Single and paired changes to a minibinder against Entamoeba peptidyl-tRNA hydrolase

The target is peptidyl-tRNA hydrolase from Entamoeba.

Target sequence: MEYKMVLCVRNDIPMSIGKKCSQCAHAAIGCFQKAMEISPECIIEWENQGAKKVVVKIEDVKEFEVMKQTYEELGILYYEVVDAGRTEINPGTITVLGVGPGPTVLIDVVTGDKHLL

Starting binder sequence: MSRKLLEFRNRFADILEGYIRKGIKITKEDGQRIIRKFIKSNIKAGELGKEMILDVAEQTTEVLKEVLAAQ

Folding the sequences together gives this model.
């Protein structure tokens, strides 16, 4: 069964390309550290398959709340990246939702129709 | 395989068989969409609990692989 990690980037707020990249790195590290503690079997399988990462765009922060609720029901780990307010956006703004690593078929229940960044 | 897991596998297999009986060729992408819909609807109905979700995902993926190979 295929495994992946998905990094869901806010596209409705001002972030430079470099900022999006660094926020995605935070999300990937956060997902990895959380999964190492809670679901190490998922990490082993995902890494054996090549550690696939996909970046998608989100146009409304409210999508994150629905995504988190669904992933809780599915047993899929996620990690929120919160910006410290060093940009034009408000402090405490969620910039990236990292999802997984986990089974592609389960992750895509929510992200299967999201557009690539 | 538990009886309940086999029931989920067979219900999914019946869905794909319905498409085949209508002469509809199933693509990998369409099959994966059908899996996601099947899992989501059974969770919403309260029939599929957290402890079985991974096993059901694995079995439905295996059924789809078998159908794709047979086409």
């Amino acid at each position: 069964m295929e495994y992946k990690m998905v990094l869901c980037v806010r596209n409705d707020i001002p972030m430079s390309i470099g900022k999006k990249c660094s926020q995605c790195a935070h999300a990937a590290i956060g997902c990895f550290q959380k999964a190492m503690e809670i679901s190490p079997e998922c990490i082993i399988e995902w890494e054996n398959q090549g550690a696939k990462k996909v970046v998608v765009k989100i146009e409304d922060v409210k999508e994150f709340e629905v995504m988190k609720q669904t992933y809780e029901e599915l047993g899929i780990l996620y990690y929120e990246v919160v910006d410290a307010g060093r940009t034009e956006i408000n402090p405490g703004t969620i910039t990236v939702l990292g999802v997984g690593p986990g089974p592609t078929v389960l992750i895509d229940v929510v992200t299967g129709d999201k557009h690539l960044l | 395989m538990s009886r309940k897991l086999l029931e989920f596998r067979n219900r999914f297999a019946d869905i794909l068989e319905g498409y085949i009986r209508k002469g509809i060729k199933i693509t990998k992408e369409d099959g994966q969409r059908i899996i996601r819909k099947f899992i989501k609807s059974n969770i919403k109905a309260g029939e599929l609990g957290k402890e079985m979700i991974l096993d059901v995902a694995e079995q439905t993926t295996e059924v789809l692989k078998e159908v794709l190979a047979a086409q």

All structures and outcomes here are computed rather than measured, so real binding may differ.

The first design makes the change Ile53Phe in the starting binder, which serves as the baseline. Ile53, in the binder's third helix, rests against the target's Leu74 and Leu106. The design ranks far lower, and the change is dropped. The binder can no longer be placed reliably on the target. Phenylalanine is hydrophobic too, but its larger, rigid ring probably fits poorly against these leucines.

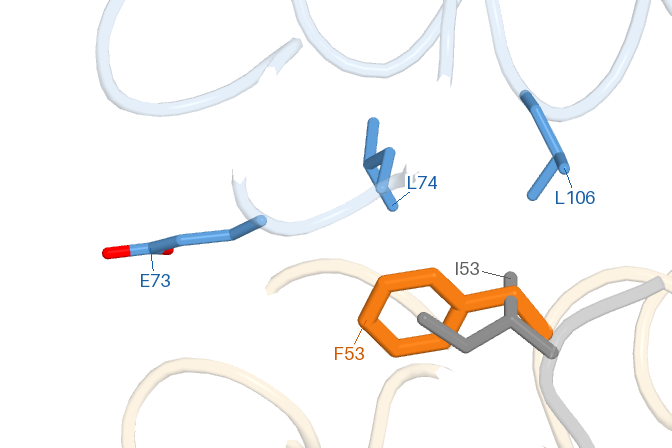
Ile53Phe with target Glu73, Leu74 and Leu106, showing the old side chain in gray, the new one in orange and target residues in blue. Here and below, any dashes link polar atoms that lie close in one sampled model; the discussion ignores those that don't recur across predictions.

Next, Ile35Val and Ile39Tyr are made together in the binder's second helix, where Ile35 touches target Val105 and Ile39 touches target Leu106. Predicted binding is greatly reduced, and neither change is kept. No dependable complex emerges. Valine may reach less well, or tyrosine may crowd a nonpolar contact, but their effects cannot be separated.

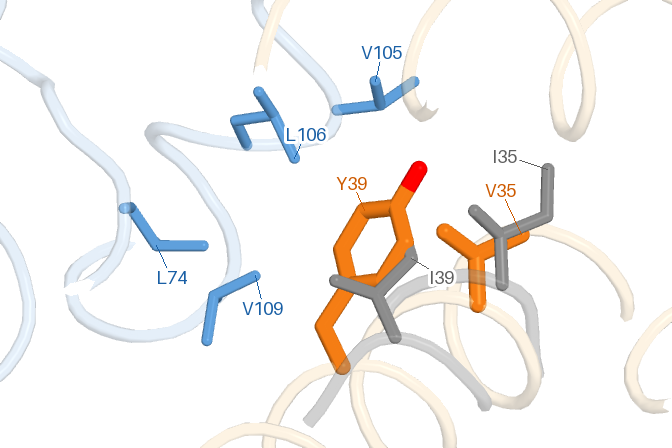
Ile35Val and Ile39Tyr with target Leu74, Val105, Leu106 and Val109.

Another design pairs Ile35Leu with Glu51Asp. Binder Ile35 lies against target Val105, while Glu51, in a binder loop, has no lasting contact with the target. The pair outperforms the starting binder in silico and becomes the baseline. Leu35 still meets Val105, and Asp51 has no steady partner. Elsewhere, binder Lys40 now touches target Val109, and binder Ile43 reaches target Glu73 and Leu74. Leucine's different branching may let the helix settle more closely, though neither change can be credited alone.

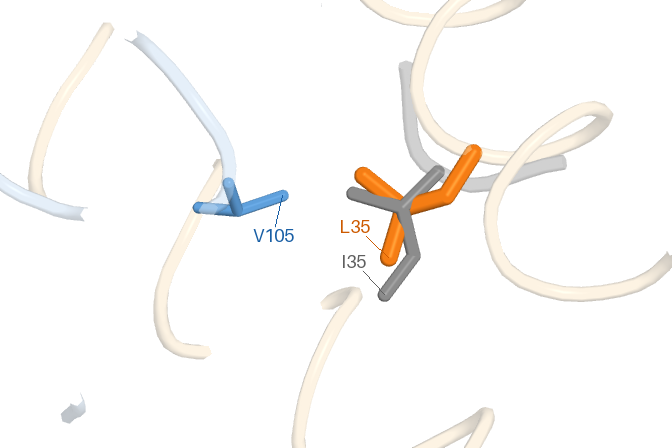
Ile35Leu beside target Val105.

Glu29Tyr replaces a residue in the binder's second helix that has no consistent partner on the target. This design ranks lower, so Glu29 stays. The tyrosine finds no partner either, and the contacts do not explain the decline.

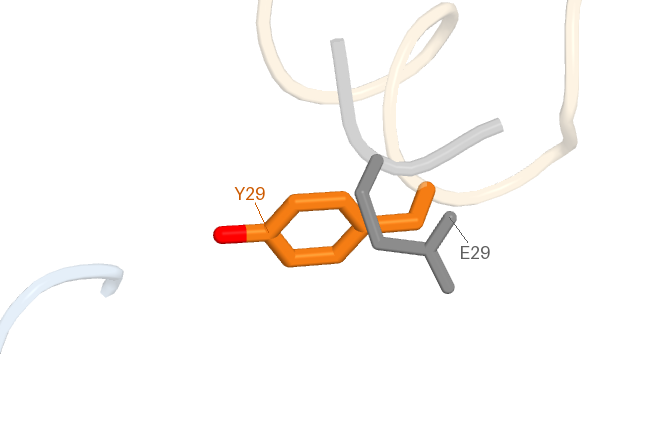
Glu29Tyr, with no target residue near enough to be drawn.

Ala57Ile enlarges a side chain in the binder's third helix, where alanine's methyl group sits against target Leu106. The change is predicted to be severely damaging and is discarded. The binder's placement becomes uncertain. A likely reading is that the helix lies too close to the target here to accommodate a branched side chain.

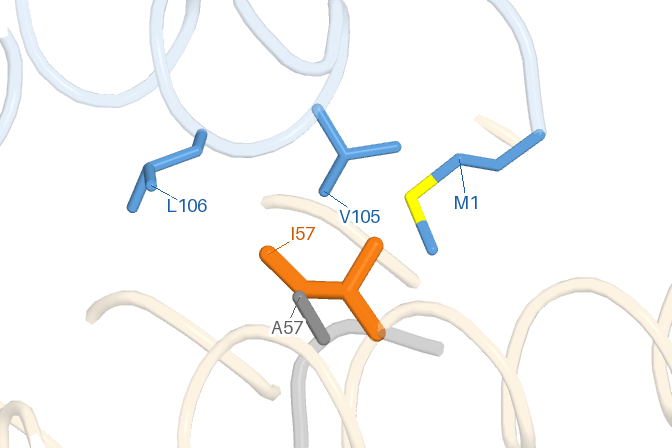
Ala57Ile with target Met1, Val105 and Leu106.

Lys50Tyr alters the loop before the binder's third helix. Lys50 forms a hydrogen bond to the backbone of target Glu72 and lies along target Glu73. The design underperforms by a wide margin in silico, and lysine is retained. There is no trustworthy bound structure to inspect, but a stiff, neutral ring probably cannot copy the way a flexible, positive side chain reaches this acidic stretch.

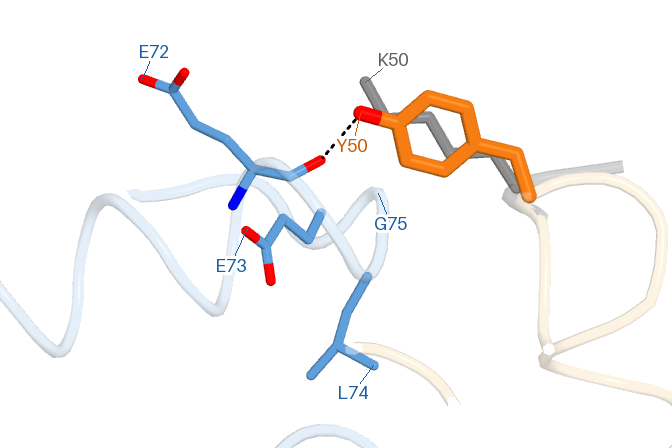
Lys50Tyr with target Glu72, Glu73, Leu74 and Gly75.

Ala57Trp puts the largest side chain in place of the binder alanine that touches target Leu106. Predicted binding is sharply reduced, leaving the baseline as it is. The binder finds no convincing position. As with isoleucine, lack of room seems to outweigh any benefit from extra hydrophobic surface.

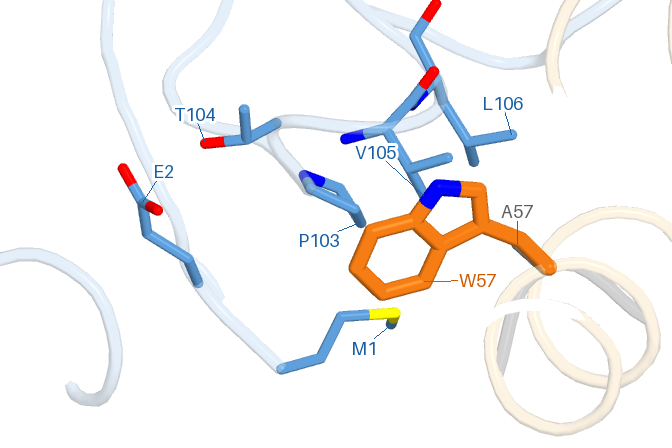
Ala57Trp laid onto the baseline's pose, with target Met1, Glu2, Pro103, Thr104, Val105 and Leu106.

Ile43Pro and Glu58Phe come together. Ile43, in the binder's second helix, contacts target Glu73 and Leu74, and Glu58, in its third, contacts target Met1. The design ranks far lower and is set aside, with no clear bound arrangement. Proline lacks the backbone hydrogen that helical hydrogen bonding needs, which makes it a natural suspect, but the phenylalanine may also contribute.

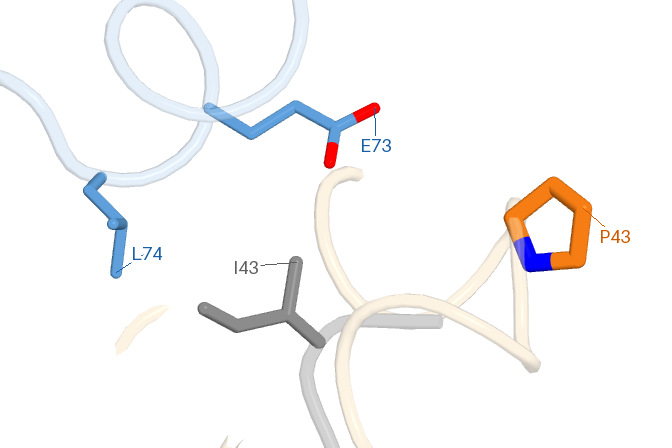
Ile43Pro laid onto the baseline's pose, with target Glu73 and Leu74.

The next design combines Ile53Phe with Val67Ile, both in the binder's third helix. Ile53 still rests on target Leu74 and Leu106, whereas Val67 makes no regular target contact. The combination is predicted to be highly damaging and is not kept. The complex is again poorly defined. Since Ile53Phe alone has a similar effect on the starting binder, it is the likelier cause, and little is learned about Val67Ile.

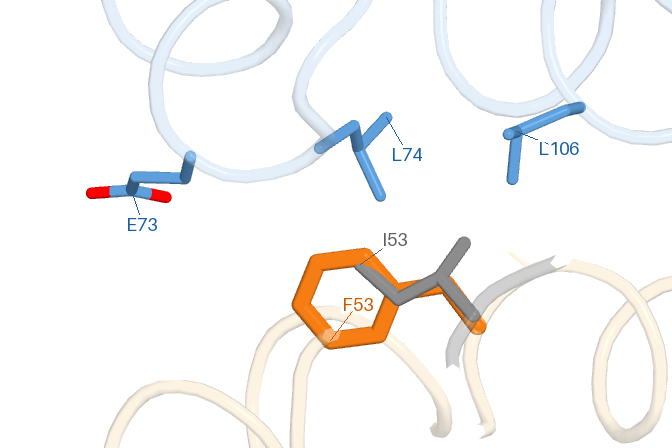
Ile53Phe from the paired design, with target Glu73, Leu74 and Leu106.

Lys44Tyr changes a residue in the binder's second helix that forms a salt bridge with target Glu73. Predicted binding is reduced, and Lys44 remains. The variant cannot be positioned with confidence. Tyrosine cannot supply the charge pairing, though its bulk could matter as much as the missing charge.

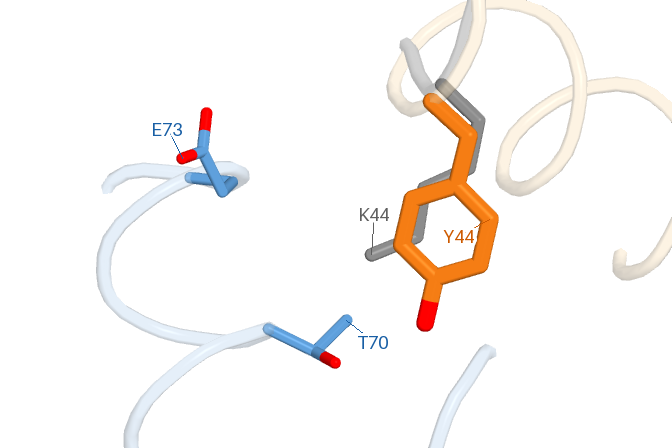
Lys44Tyr with target Thr70 and Glu73.

Ala57Glu brings a negative charge to the spot where the binder's alanine meets target Leu106. The design falls far below the baseline in silico and is dropped. No reliable interface forms in the prediction. Glutamate is larger than alanine and costly to take out of water, so both size and charge probably count against it on this nonpolar surface.

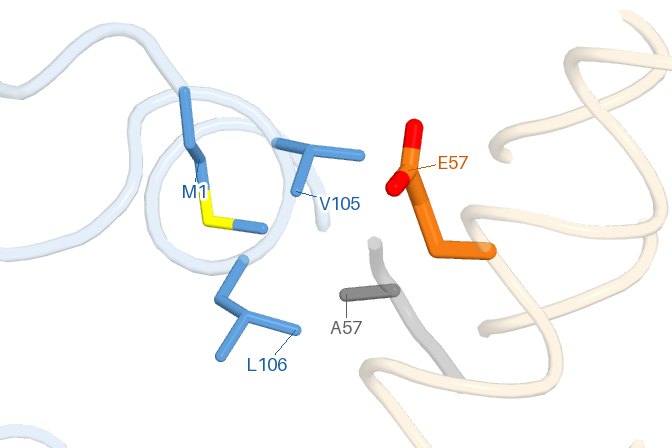
Ala57Glu with target Met1, Val105 and Leu106.

Arg36Phe is a change in the binder's second helix. In the baseline, Arg36 hydrogen bonds to the backbone of target Asp108, lies against that residue and target Val109, and forms a salt bridge with target Asp113. The variant ranks much lower and is discarded. Its binding geometry is unresolved. Phenylalanine offers neither the hydrogen bond nor the charge, and may be ill suited to a position near these aspartates.

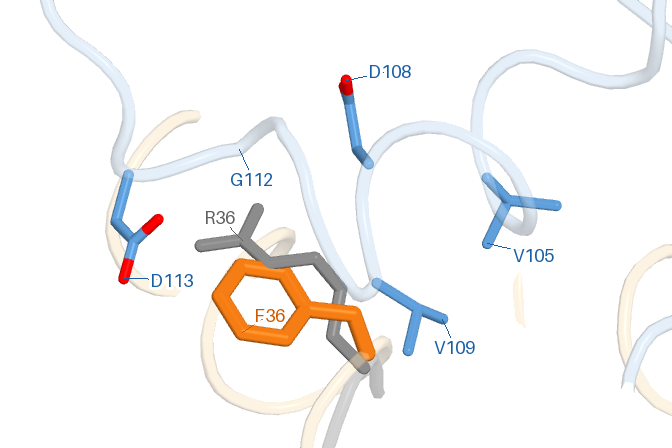
Arg36Phe with target Val105, Asp108, Val109, Gly112 and Asp113.

Lys50His is then paired with Ala57Ile. Binder Lys50 bonds to the backbone of target Glu72 and touches target Glu73, while binder Ala57 touches target Leu106. Predicted binding is greatly reduced, and both changes are dropped. The binder has no well-defined placement. Ala57Ile is already very damaging alone in the predictions, so this design cannot show whether histidine would be tolerated at position 50.

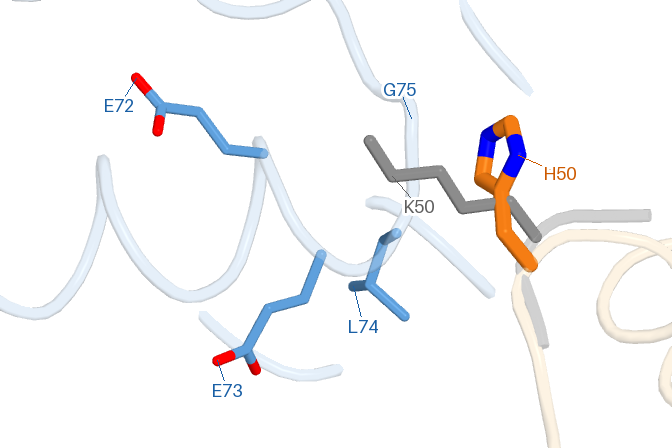
Lys50His with target Glu72, Glu73, Leu74 and Gly75.

Another pair is Arg36Lys with Thr61Ile. Binder Arg36 engages target Asp108, Val109 and Asp113, and Thr61, in the binder's third helix, only grazes target Val105. This design strongly underperforms in silico, so the baseline stands. No dependable bound structure results. Lysine keeps the charge but has less reach, while isoleucine adds bulk near Val105. Either change, or the combination, could be responsible.

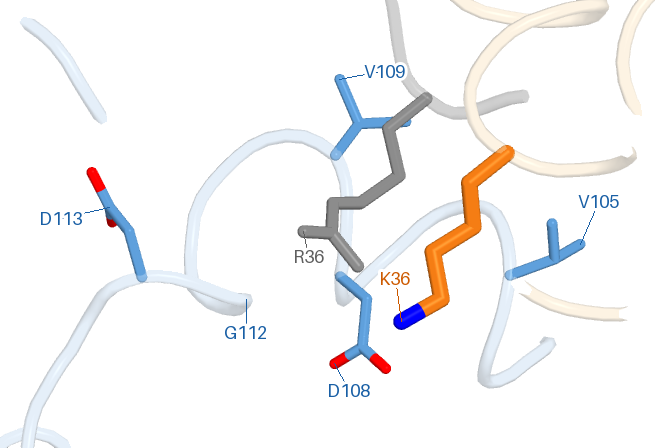
Arg36Lys with target Val105, Asp108, Val109, Gly112 and Asp113.

Glu58Gln removes the charge from a residue in the binder's third helix that leans on target Met1. The change is predicted to be tolerated, ranking about level with the baseline, and is not adopted. Gln58 only brushes Met1, and the salt bridge between binder Lys44 and target Glu73 disappears. Neither that bridge nor the charge at position 58 therefore seems essential, which suggests that the decline with Lys44Tyr involves more than a lost charge pair.

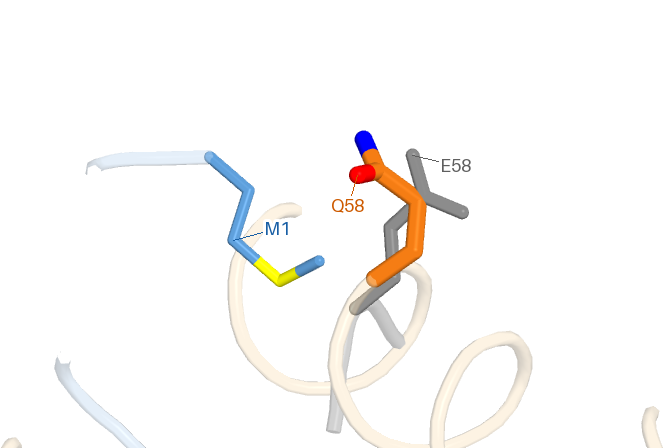
Glu58Gln beside target Met1.

Gln32Tyr places an aromatic ring in the binder's second helix, where glutamine has no persistent target contact. Predicted binding is improved, and this becomes the baseline, still carrying Ile35Leu and Glu51Asp. Tyr32 lightly touches target Val105, and binder Lys50 gains a contact with target Gly75. The ring may extend the interface along the nonpolar patch, although such modest contacts explain the gain only in part.

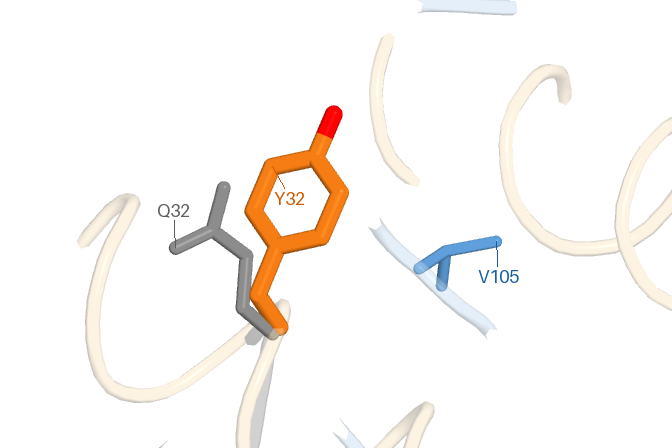
Gln32Tyr beside target Val105.

Ala57Lys puts a long, positive side chain where the binder's alanine contacts target Leu106. The design ranks far below the new baseline, and alanine stays. The prediction settles on no credible complex. Branched, aromatic, acidic and basic replacements have all fared similarly, which points to their shared feature, greater size, as the probable cause.

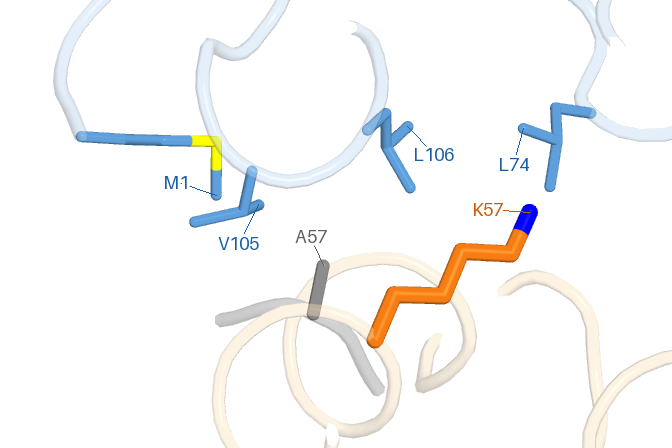
Ala57Lys with target Met1, Leu74, Val105 and Leu106.

Arg36Lys is now made alone. In this baseline, binder Arg36 hydrogen bonds to the backbone of target Asp108 and rests against target Asp108 and Val109. The change is predicted to be highly advantageous and is carried forward. Lys36 keeps the contact with Val109, and the binder shifts on the target. Binder Tyr32 now lies against target Asp108, Gly112 and Asp113. In exchange, binder Ile39 leaves target Leu106, binder Lys40 leaves target Val109, and binder Ile43 leaves target Glu73.

Lys36 also sits near the like charge of target Lys114, so its own contacts hardly explain the gain. More plausibly, removing arginine's broad tip frees the surface around Asp108 for the tyrosine. The earlier design with Arg36Lys lacks Tyr32 and includes Thr61Ile, and either difference could account for its opposite outcome.

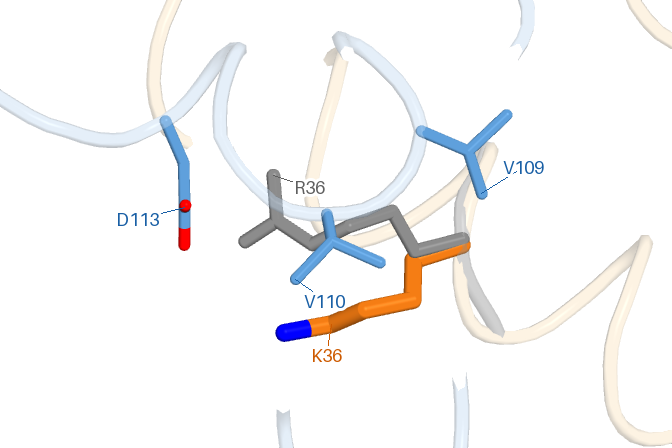
Arg36Lys with the previous binder laid onto the new pose, beside target Val109, Val110 and Asp113.

This design is the best overall. It carries Gln32Tyr, Ile35Leu, Arg36Lys and Glu51Asp, ranks far higher than the starting binder, and has a confidently predicted interface.

Final binder sequence: MSRKLLEFRNRFADILEGYIRKGIKITKEDGYRILKKFIKSNIKAGELGKDMILDVAEQTTEVLKEVLAAQ

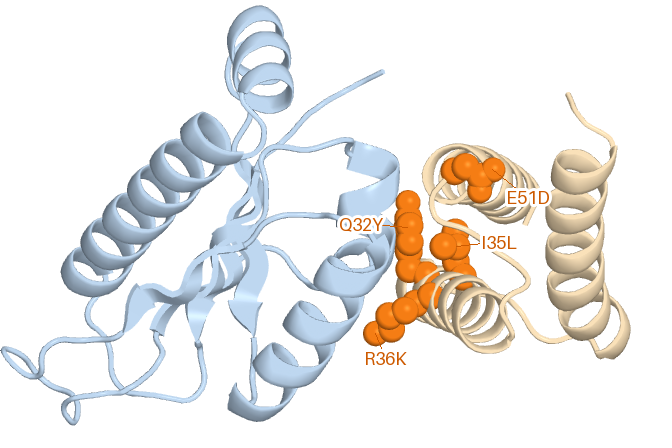
The whole final complex, with the target in pale blue, the binder in pale orange and side chains that differ from the start as orange spheres.

The predictions favor a binder that covers the target's nonpolar patch with aliphatic side chains of modest size. In the final complex, binder Leu35 and Ile39 meet target Val109, binder Leu54 meets target Met1, Pro103 and Leu106, and binder Ala57 meets target Val105. Beside that patch, they favor tyrosine at binder position 32, lying over target Asp108, Gly112 and Asp113, together with lysine at binder position 36. Polar side chains complete the edges. Binder Arg33 forms a salt bridge with target Asp113, binder Glu29 hydrogen bonds to target His115, and binder Lys40 hydrogen bonds to target Thr70. Positions 33, 40 and 54 are never varied, so their roles rest on modelled contacts alone.

The predictions disfavor enlarging binder Ala57, and they disfavor the aromatic replacements tried at binder positions 29, 36, 44, 50 and 53. Tyrosine at 39 and proline at 43 are also suspect, though each appears only alongside another change. All of these comparisons precede the binder's shift, so they are best read as cautions for the final arrangement. Overall, the computed preference is for compact nonpolar side chains at the center, an aromatic ring at position 32, and flexible polar partners around the rim.